Student: The target is the phosphocarrier protein HPr from Psittacicella: MTVSKDLIITAPHGIHMRPATAFAKAAKEFESKVTITAAGETVSAKSPVKIISLNLAKDTAITLTCDGADEEKALETLSALINTLE

The starting antibody Fv, numbered sequentially along each chain, is: VH: DVQLVESGGGLVQPGGSRKLSCSASGFTFSDYYMHWVRQAPEKGLEWVAYISRSGRLKYYADTVKGRFTISRDDPKNTLFLQMTSLRSEDTAMYYCVRDKDTRYEYGLDFWGQGTTLTVSS VL: DIVMTQATSSVPVTPGESVSISCRSSKSLVFLPDITALYWFLQRPGQSPQLLIYRASNRFSGVPDRFSGSGSGTAFTLTISRLEAEDVGVYYCMQDLDPPFTFGAGTKLELK

Backbone model:
Amino acid sequence: MTVSKDLIITAPHGIHMRPATAFAKAAKEFESKVTITAAGETVSAKSPVKIISLNLAKDTAITLTCDGADEEKALETLSALINTLE
Amino acid sequence: DVQLVESGGGLVQPGGSRKLSCSASGFTFSDYYMHWVRQAPEKGLEWVAYISRSGRLKYYADTVKGRFTISRDDPKNTLFLQMTSLRSEDTAMYYCVRDKDTRYEYGLDFWGQGTTLTVSS
Amino acid sequence: DIVMTQATSSVPVTPGESVSISCRSSKSLVFLPDITALYWFLQRPGQSPQLLIYRASNRFSGVPDRFSGSGSGTAFTLTISRLEAEDVGVYYCMQDLDPPFTFGAGTKLELK
Repeated sequence: MTVSKDLIITAPHGIHMRPATAFAKAAKEFESKVTITAAGETVSAKSPVKIISLNLAKDTAITLTCDGADEEKALETLSALINTLE
Repeated sequence: DVQLVESGGGLVQPGGSRKLSCSASGFTFSDYYMHWVRQAPEKGLEWVAYISRSGRLKYYADTVKGRFTISRDDPKNTLFLQMTSLRSEDTAMYYCVRDKDTRYEYGLDFWGQGTTLTVSS
Repeated sequence: DIVMTQATSSVPVTPGESVSISCRSSKSLVFLPDITALYWFLQRPGQSPQLLIYRASNRFSGVPDRFSGSGSGTAFTLTISRLEAEDVGVYYCMQDLDPPFTFGAGTKLELK
């Protein structure tokens, strides 16, 4: 069982090292597996390196997916966080 | 010309509070992450905190977590460090530092002159 | 936390010589194949730190070409060729791979 949410990257400069590190650190606080899918490619969102590999520019469509015991709390928290990234 | 001017230091007693300011000019302040870095007398550099461009993401060194709050006022081109529960080990020169986080560009490229905080009875 | 180690605290130097300063990290600082999260700063006496080298090997604007950074992974070197008197001060390495960002303890270059 999993939960997902579709989002648009609003960061004016896309997702670079600082925002990728911030998101990955937040995702690591959750027990759930957390992934980001963009343009058909899915990576672990607990790794800043893997997040950066998606080249998430402003206005990129992504799907955030959480799977685990705390999946709904993770999705709610992390989807809100991604809207604040720059 | 890029300028970062820190102020608000001085003598404070242990357990006291102080708010440091950093006034920025000569660049688009809202395009930068901002940091505080400190240096105790005759010691090395210690990173204290940073704040994202929007002010929504903040990170702190473990030594100040829960006592210090970084914030910014972009219309006034000003960075702040609110300090509470001050200890003698917080005695240091405090530097304001800008950071343009892009994949191939440099960060922490401009440092202010610093303002000295002394925490002593 | 990533520990940055500068094993040498002080190096007496003479103008005109070449000097190397070492820095090691407790964890690889390679973020991407073309991005290593390692920086070098110089703090001259009585001055604020200034950026010399970013991303392990790139000279910051205005930094003389006698300064060069090298290394990868966990071991890094700053080399100063044909050292000038104005190059004295304390050299710090720093990582920005993962907060909290951390500095080495510094290596002081001082004239003999």

Tutor: Every structure and binding effect here is a computed prediction, and none is measured.

Student: I need a candidate at least as good as the parent, the best design so far. Does heavy R53L with light F31Y clear that bar?

Tutor: No, it is predicted to fall short. Heavy CDR-H2 loses a charge and light CDR-L1 gains a hydroxyl, but neither design has a reliable pose, so contacts cannot explain why.

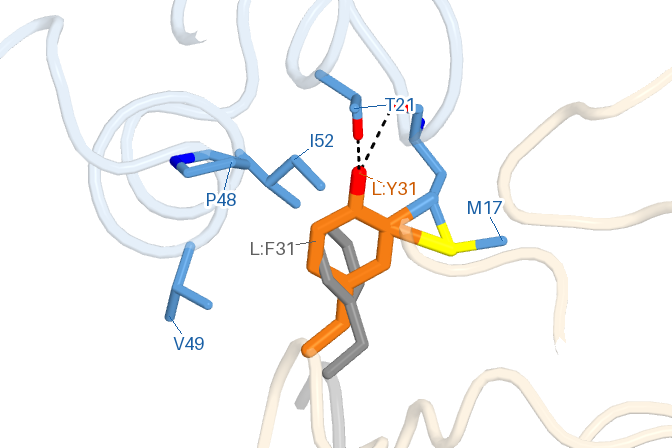
Light F31Y near target M17, V49 and I52, with the old side chain gray, the new orange and the target blue. These views use one predicted model apiece and draw its polar contacts as dashes; the text goes by what most predictions agree on, which may be fewer bonds.

Student: Is heavy S54D tolerated without loss of affinity?

Tutor: Yes, predicted affinity is about unchanged. The candidate settles into a pose where heavy D54 lies against target E86 and makes a backbone hydrogen bond to it. Their neighbouring negative charges may offset the benefit. The parent stays.

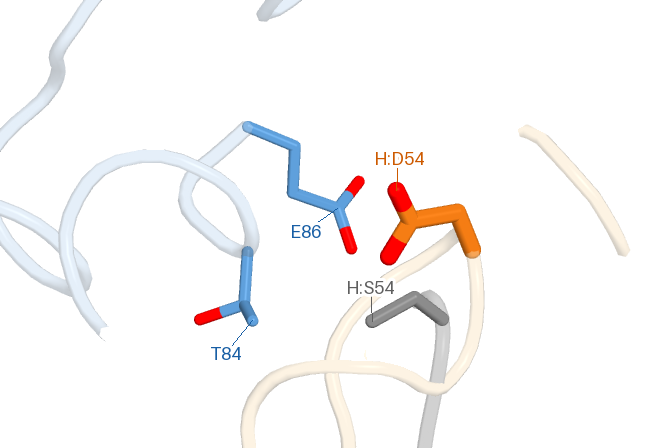
Heavy S54D beside target T84 and E86.

Student: What would you expect heavy Y33V with light F31M to do to binding strength?

Tutor: Probably nothing, so neither is kept. Heavy V33, in CDR-H1, finds no lasting contact, while light M31 rests on hydrophobic target M17, V49 and I52. The parent's uncertain pose prevents a comparison of contacts.

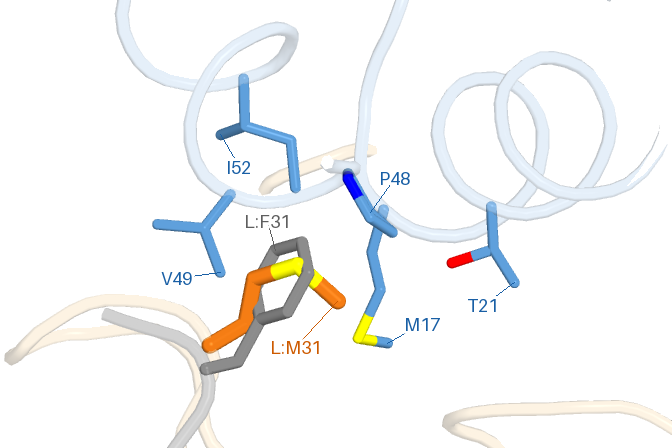
Light F31M near target M17, V49 and I52.

Student: Do heavy L57M and light P99T make the association less stable?

Tutor: No, it is predicted to become more stable, and this candidate becomes the parent. A defined pose emerges, with flexible heavy M57 against target P19, L85 and E86. In CDR-L3, light T99 hydrogen bonds to target K25 through both backbone and side chain, whereas proline has no hydroxyl to offer. Either replacement could contribute.

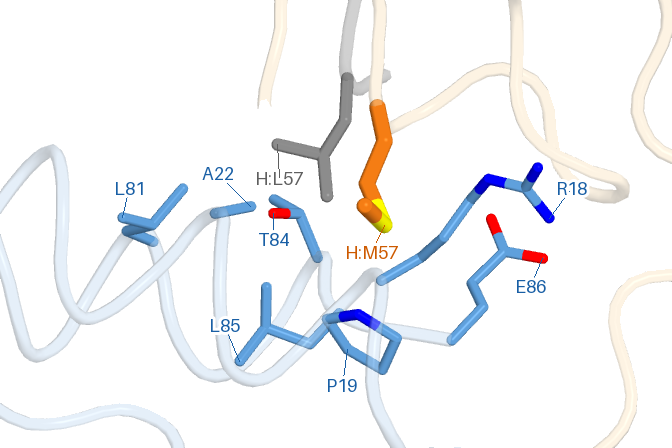
Heavy L57M near target P19, L85 and E86.

Student: Does heavy M57L with heavy D101Q at least match this parent?

Tutor: No, it is predicted to fall below it. Heavy L57 touches target T84 and L85, giving up P19 and E86. In CDR-H3, neutral heavy Q101 still touches target R18 but loses the aspartate's salt bridge and its backbone hydrogen bond to target H16. A new salt bridge from heavy R53 to target E86 apparently cannot compensate.

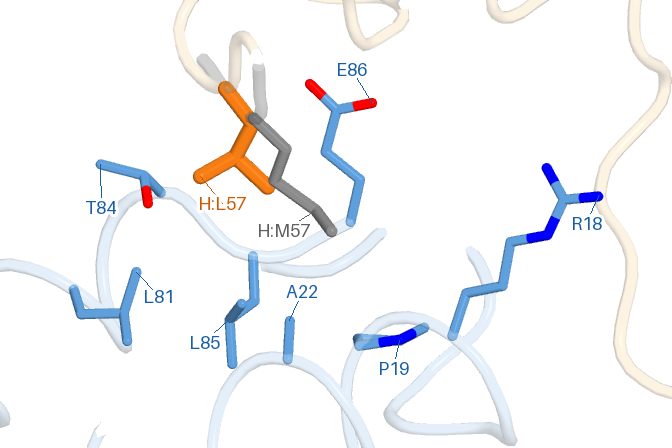
Heavy M57L near target P19, T84, L85 and E86.

Student: Are heavy D99W and light F31H tolerated?

Tutor: No, predicted affinity drops sharply, and the pose becomes uncertain. In the parent, heavy D99 in CDR-H3 forms a salt bridge with target R18, and light F31 covers target M17, P48, V49 and I52. Tryptophan removes the charge, and histidine is more polar than that patch probably likes.

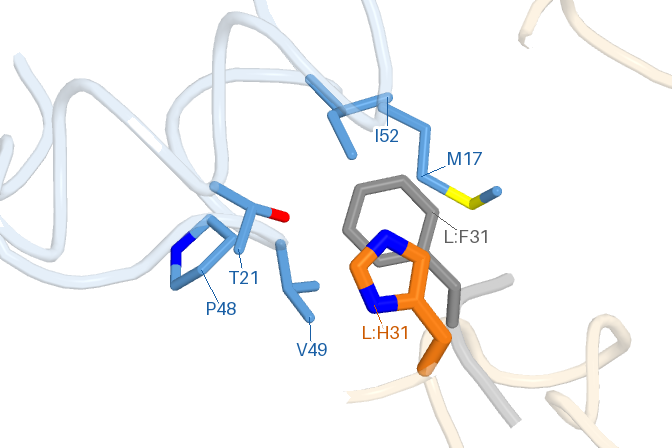
Light F31H near target M17, P48, V49 and I52.

Student: What should heavy Y50D with heavy D99Y do to binding?

Tutor: Probably weaken it. The two positions trade roles around target R18: heavy D50 in CDR-H2 now forms a salt bridge, and heavy Y99 supplies the packing. However, light D96 loses its own bridge to that arginine, and contacts with target A22 and V49 go too. Where the acid sits seems to matter.

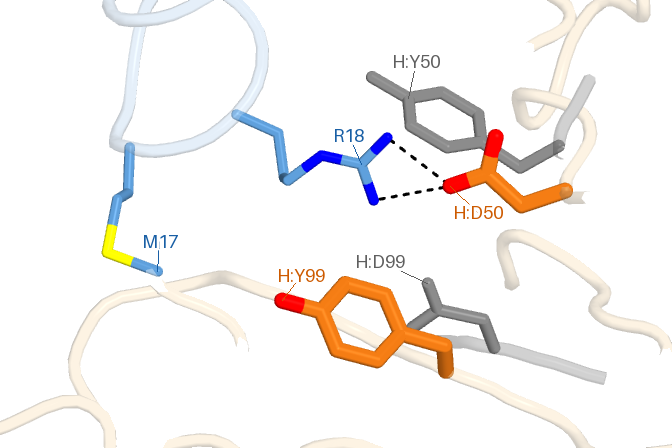
Heavy Y50D and D99Y near target M17 and R18.

Student: Do light F31Y and light D96N destabilize the complex?

Tutor: Yes, the modelled association is far less stable, with no dependable pose. Asparagine removes the charge pairing light D96 with target R18, while tyrosine brings a hydroxyl to the hydrophobic patch around target M17. Their effects cannot be separated.

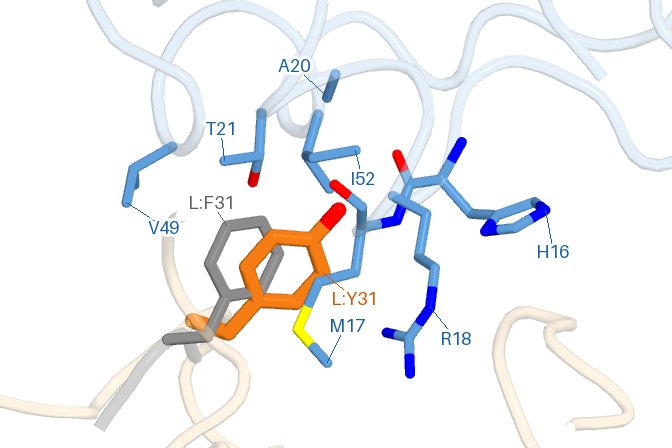
Light F31Y near target M17, R18, V49 and I52.

Student: Does heavy D99L with light F31W measure up to the parent?

Tutor: No, it is predicted to fall far short, and its placement is unresolved. Leucine cannot form a salt bridge with target R18, and tryptophan may be too bulky where light F31 fits. All three replacements of heavy D99 fare badly, though each has a companion.

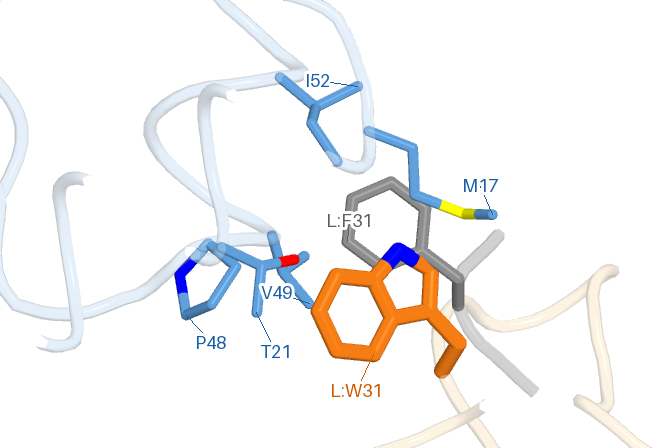
Light F31W near target M17, P48, V49 and I52.

Student: Can heavy S52V and heavy R56V go in without costing affinity?

Tutor: Yes, predicted affinity holds about level, and the parent stays. These CDR-H2 valines keep touching target E86 and T84, respectively, but lose hydrogen bonds to target E86 and the N83 backbone. Heavy R53 gains a salt bridge with target E86, which may balance that.

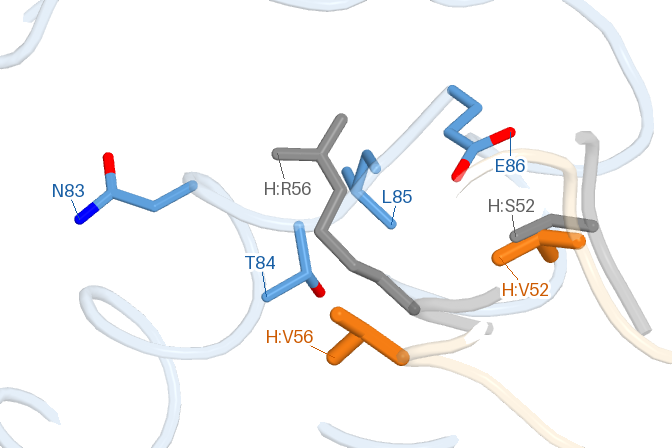
Heavy S52V and R56V near target N83, T84 and E86.

Student: What do you expect from heavy Y50W with heavy R56Y?

Tutor: Probably weaker binding. The larger heavy W50 touches target A22 instead of R18. Heavy Y56 stays on target T84 but loses the hydrogen bond to the target N83 backbone. The valine candidate loses that bond without net harm, so I suspect the added bulk or lost arginine packing.

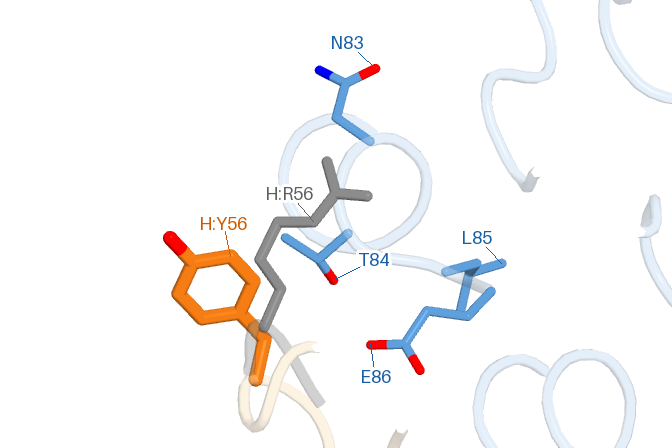
Heavy R56Y near target N83, T84 and E86.

Student: Does heavy S52G make the association less stable?

Tutor: No, predicted stability rises, and this becomes the parent. Serine touches and hydrogen bonds to target E86, whereas glycine hardly reaches it. Yet heavy R56 and M57 both gain backbone hydrogen bonds to that residue. Removing the side chain plausibly lets the loop close around the target's terminal glutamate.

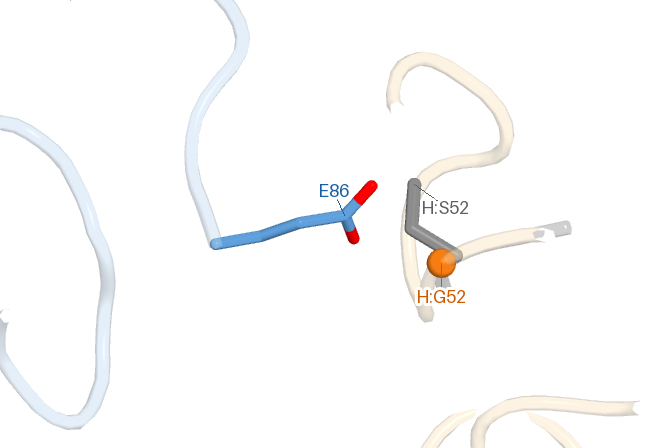
Heavy S52G beside target E86.

Student: Does heavy G55Y with light F31H clear the new bar?

Tutor: No, it is predicted to miss by a wide margin. Heavy G55 only grazes target E86, and tyrosine makes no stable contact. Heavy Y33 and R56 lose hydrogen bonds to that end of the target, suggesting a distorted loop. Light H31 also loses target T21, while keeping M17, P48 and I52.

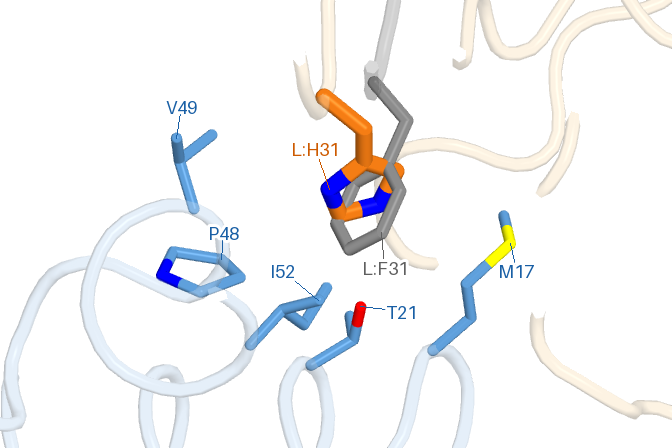
Light F31H near target M17, T21, P48 and I52.

Student: Is heavy M57L tolerated on its own?

Tutor: No, much of the predicted affinity is lost. Methionine touches target P19, L85 and E86 and makes a backbone hydrogen bond to E86, while leucine reaches only target A22. Heavy Y33 and R56 also lose hydrogen bonds to target E86. This isolates methionine's value, and its unbranched shape probably fits where leucine's fork does not.

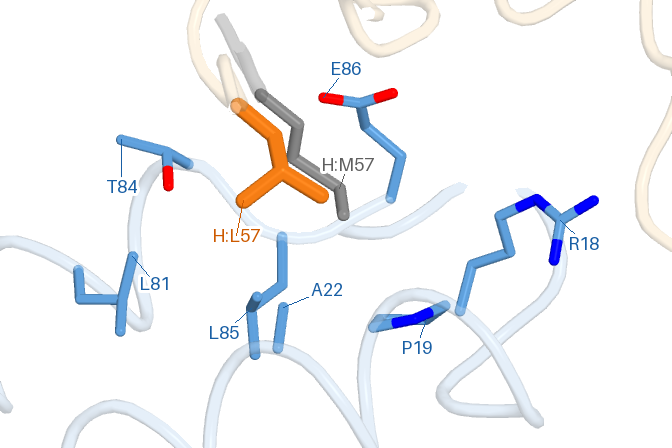
Heavy M57L near target P19, A22, L85 and E86.

Student: How should heavy S54R with light D96M affect binding strength?

Tutor: Probably very little, so neither is carried forward. Heavy R54 keeps the backbone hydrogen bond to target E86, loses serine's other one, adds bonds to target T10 and L85, and touches target P12. Light M96 gives up the salt bridge and barely brushes target R18. Gain and loss may cancel.

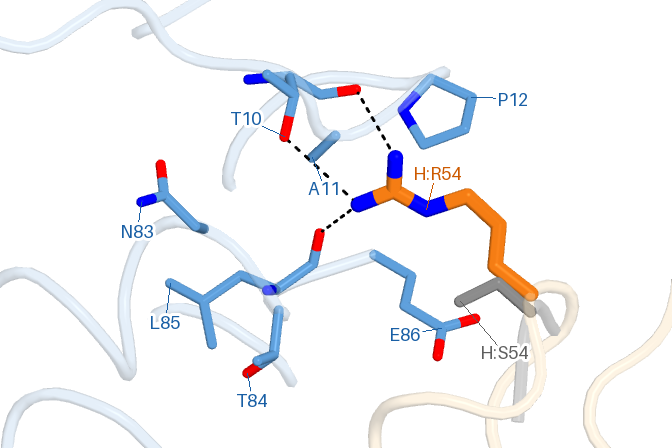
Heavy S54R near target T10, P12, L85 and E86.

Student: Do heavy R53Y and light F101Y loosen the association?

Tutor: No, it is predicted to become far more stable, making this the parent. Heavy Y53 retains contact with target H13 and a backbone hydrogen bond to target E86, trading another bond for packing against E86. Heavy G55 and R56 gain hydrogen bonds to target E86 and T10, respectively. Light Y101 in CDR-L3 lies against target R18, as phenylalanine does. The visible gains cluster in CDR-H2, but the credit belongs to the pair.

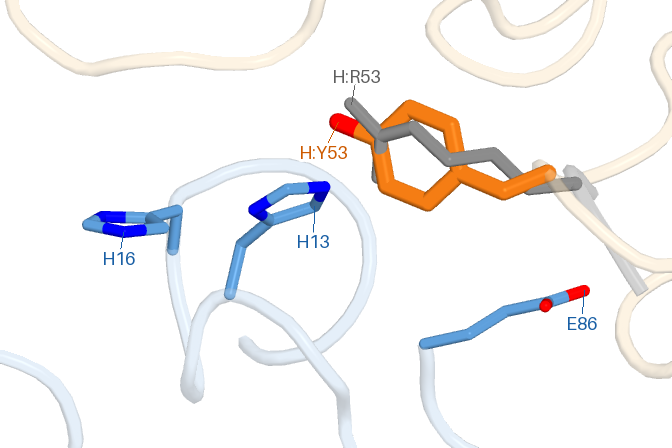
Heavy R53Y near target H13, H16 and E86.

Student: Is heavy R103L at least as good as that parent?

Tutor: Yes, it is predicted to match it, and the parent stays. This CDR-H3 arginine only skims target H16, whereas leucine rests on target M17, and light Y101 gains a hydrogen bond to target R18. The contacts do not explain why these additions bring no benefit.

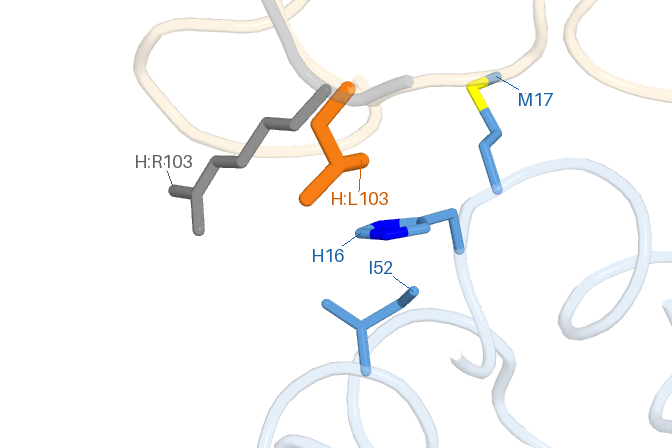
Heavy R103L near target H16, M17 and I52.

Student: Are heavy D101G and light D96K tolerated?

Tutor: No, predicted affinity falls steeply and the pose changes. In the parent, both aspartates touch target R18, heavy D101 hydrogen bonding to its backbone and light D96 forming a salt bridge. Neither new residue holds a contact. Glycine removes a side chain, and lysine probably repels the arginine.

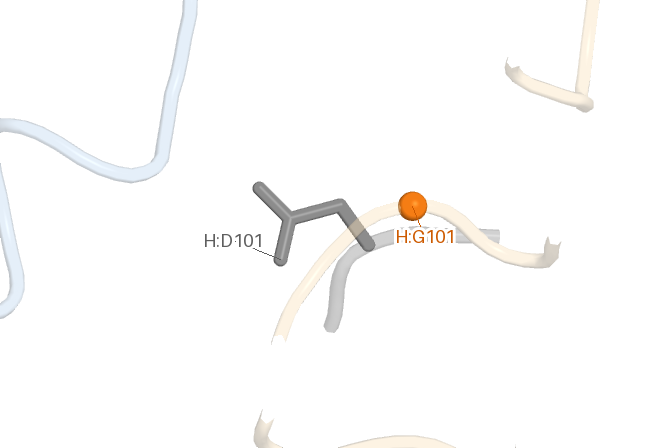
Heavy D101G, with the old binder laid onto the new pose and no target residue close enough to draw.

Student: Which design is best overall?

Tutor: The one carrying heavy S52G, R53Y and L57M with light P99T and F101Y. It is predicted to bind far better than the start, with a confidently modelled interface: VH: DVQLVESGGGLVQPGGSRKLSCSASGFTFSDYYMHWVRQAPEKGLEWVAYIGYSGRMKYYADTVKGRFTISRDDPKNTLFLQMTSLRSEDTAMYYCVRDKDTRYEYGLDFWGQGTTLTVSS VL: DIVMTQATSSVPVTPGESVSISCRSSKSLVFLPDITALYWFLQRPGQSPQLLIYRASNRFSGVPDRFSGSGSGTAFTLTISRLEAEDVGVYYCMQDLDTPYTFGAGTKLELK

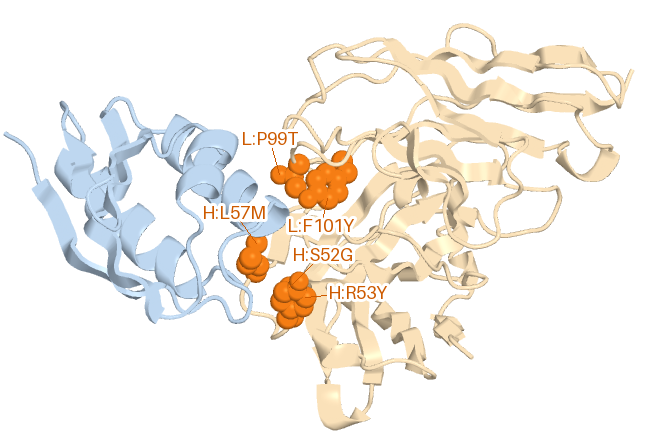
The final complex, with the target pale blue, the binder pale orange and side chains that differ from the start as orange spheres.

Student: What does this target want from a binder?

Tutor: The predictions favor a CDR-H2 backbone that wraps target E86 in hydrogen bonds, from heavy Y53 through M57. Glycine at heavy 52 and methionine at heavy 57 have the clearest support, each from a single replacement.

Around target R18, they favor acids at heavy 99, heavy 101 and light 96, with tyrosines at heavy 33 and light 101, although light D96 is dispensable alongside heavy S54R. They also favor light F31 on the hydrophobic patch around target M17 and I52, and light D98 and T99 as polar partners for target K25.

They disfavor leucine at heavy 57. With less certainty, because these replacements come in pairs, they disfavor removing or reversing the charges facing target R18, bulk at heavy 55, and histidine, tyrosine or tryptophan at light 31.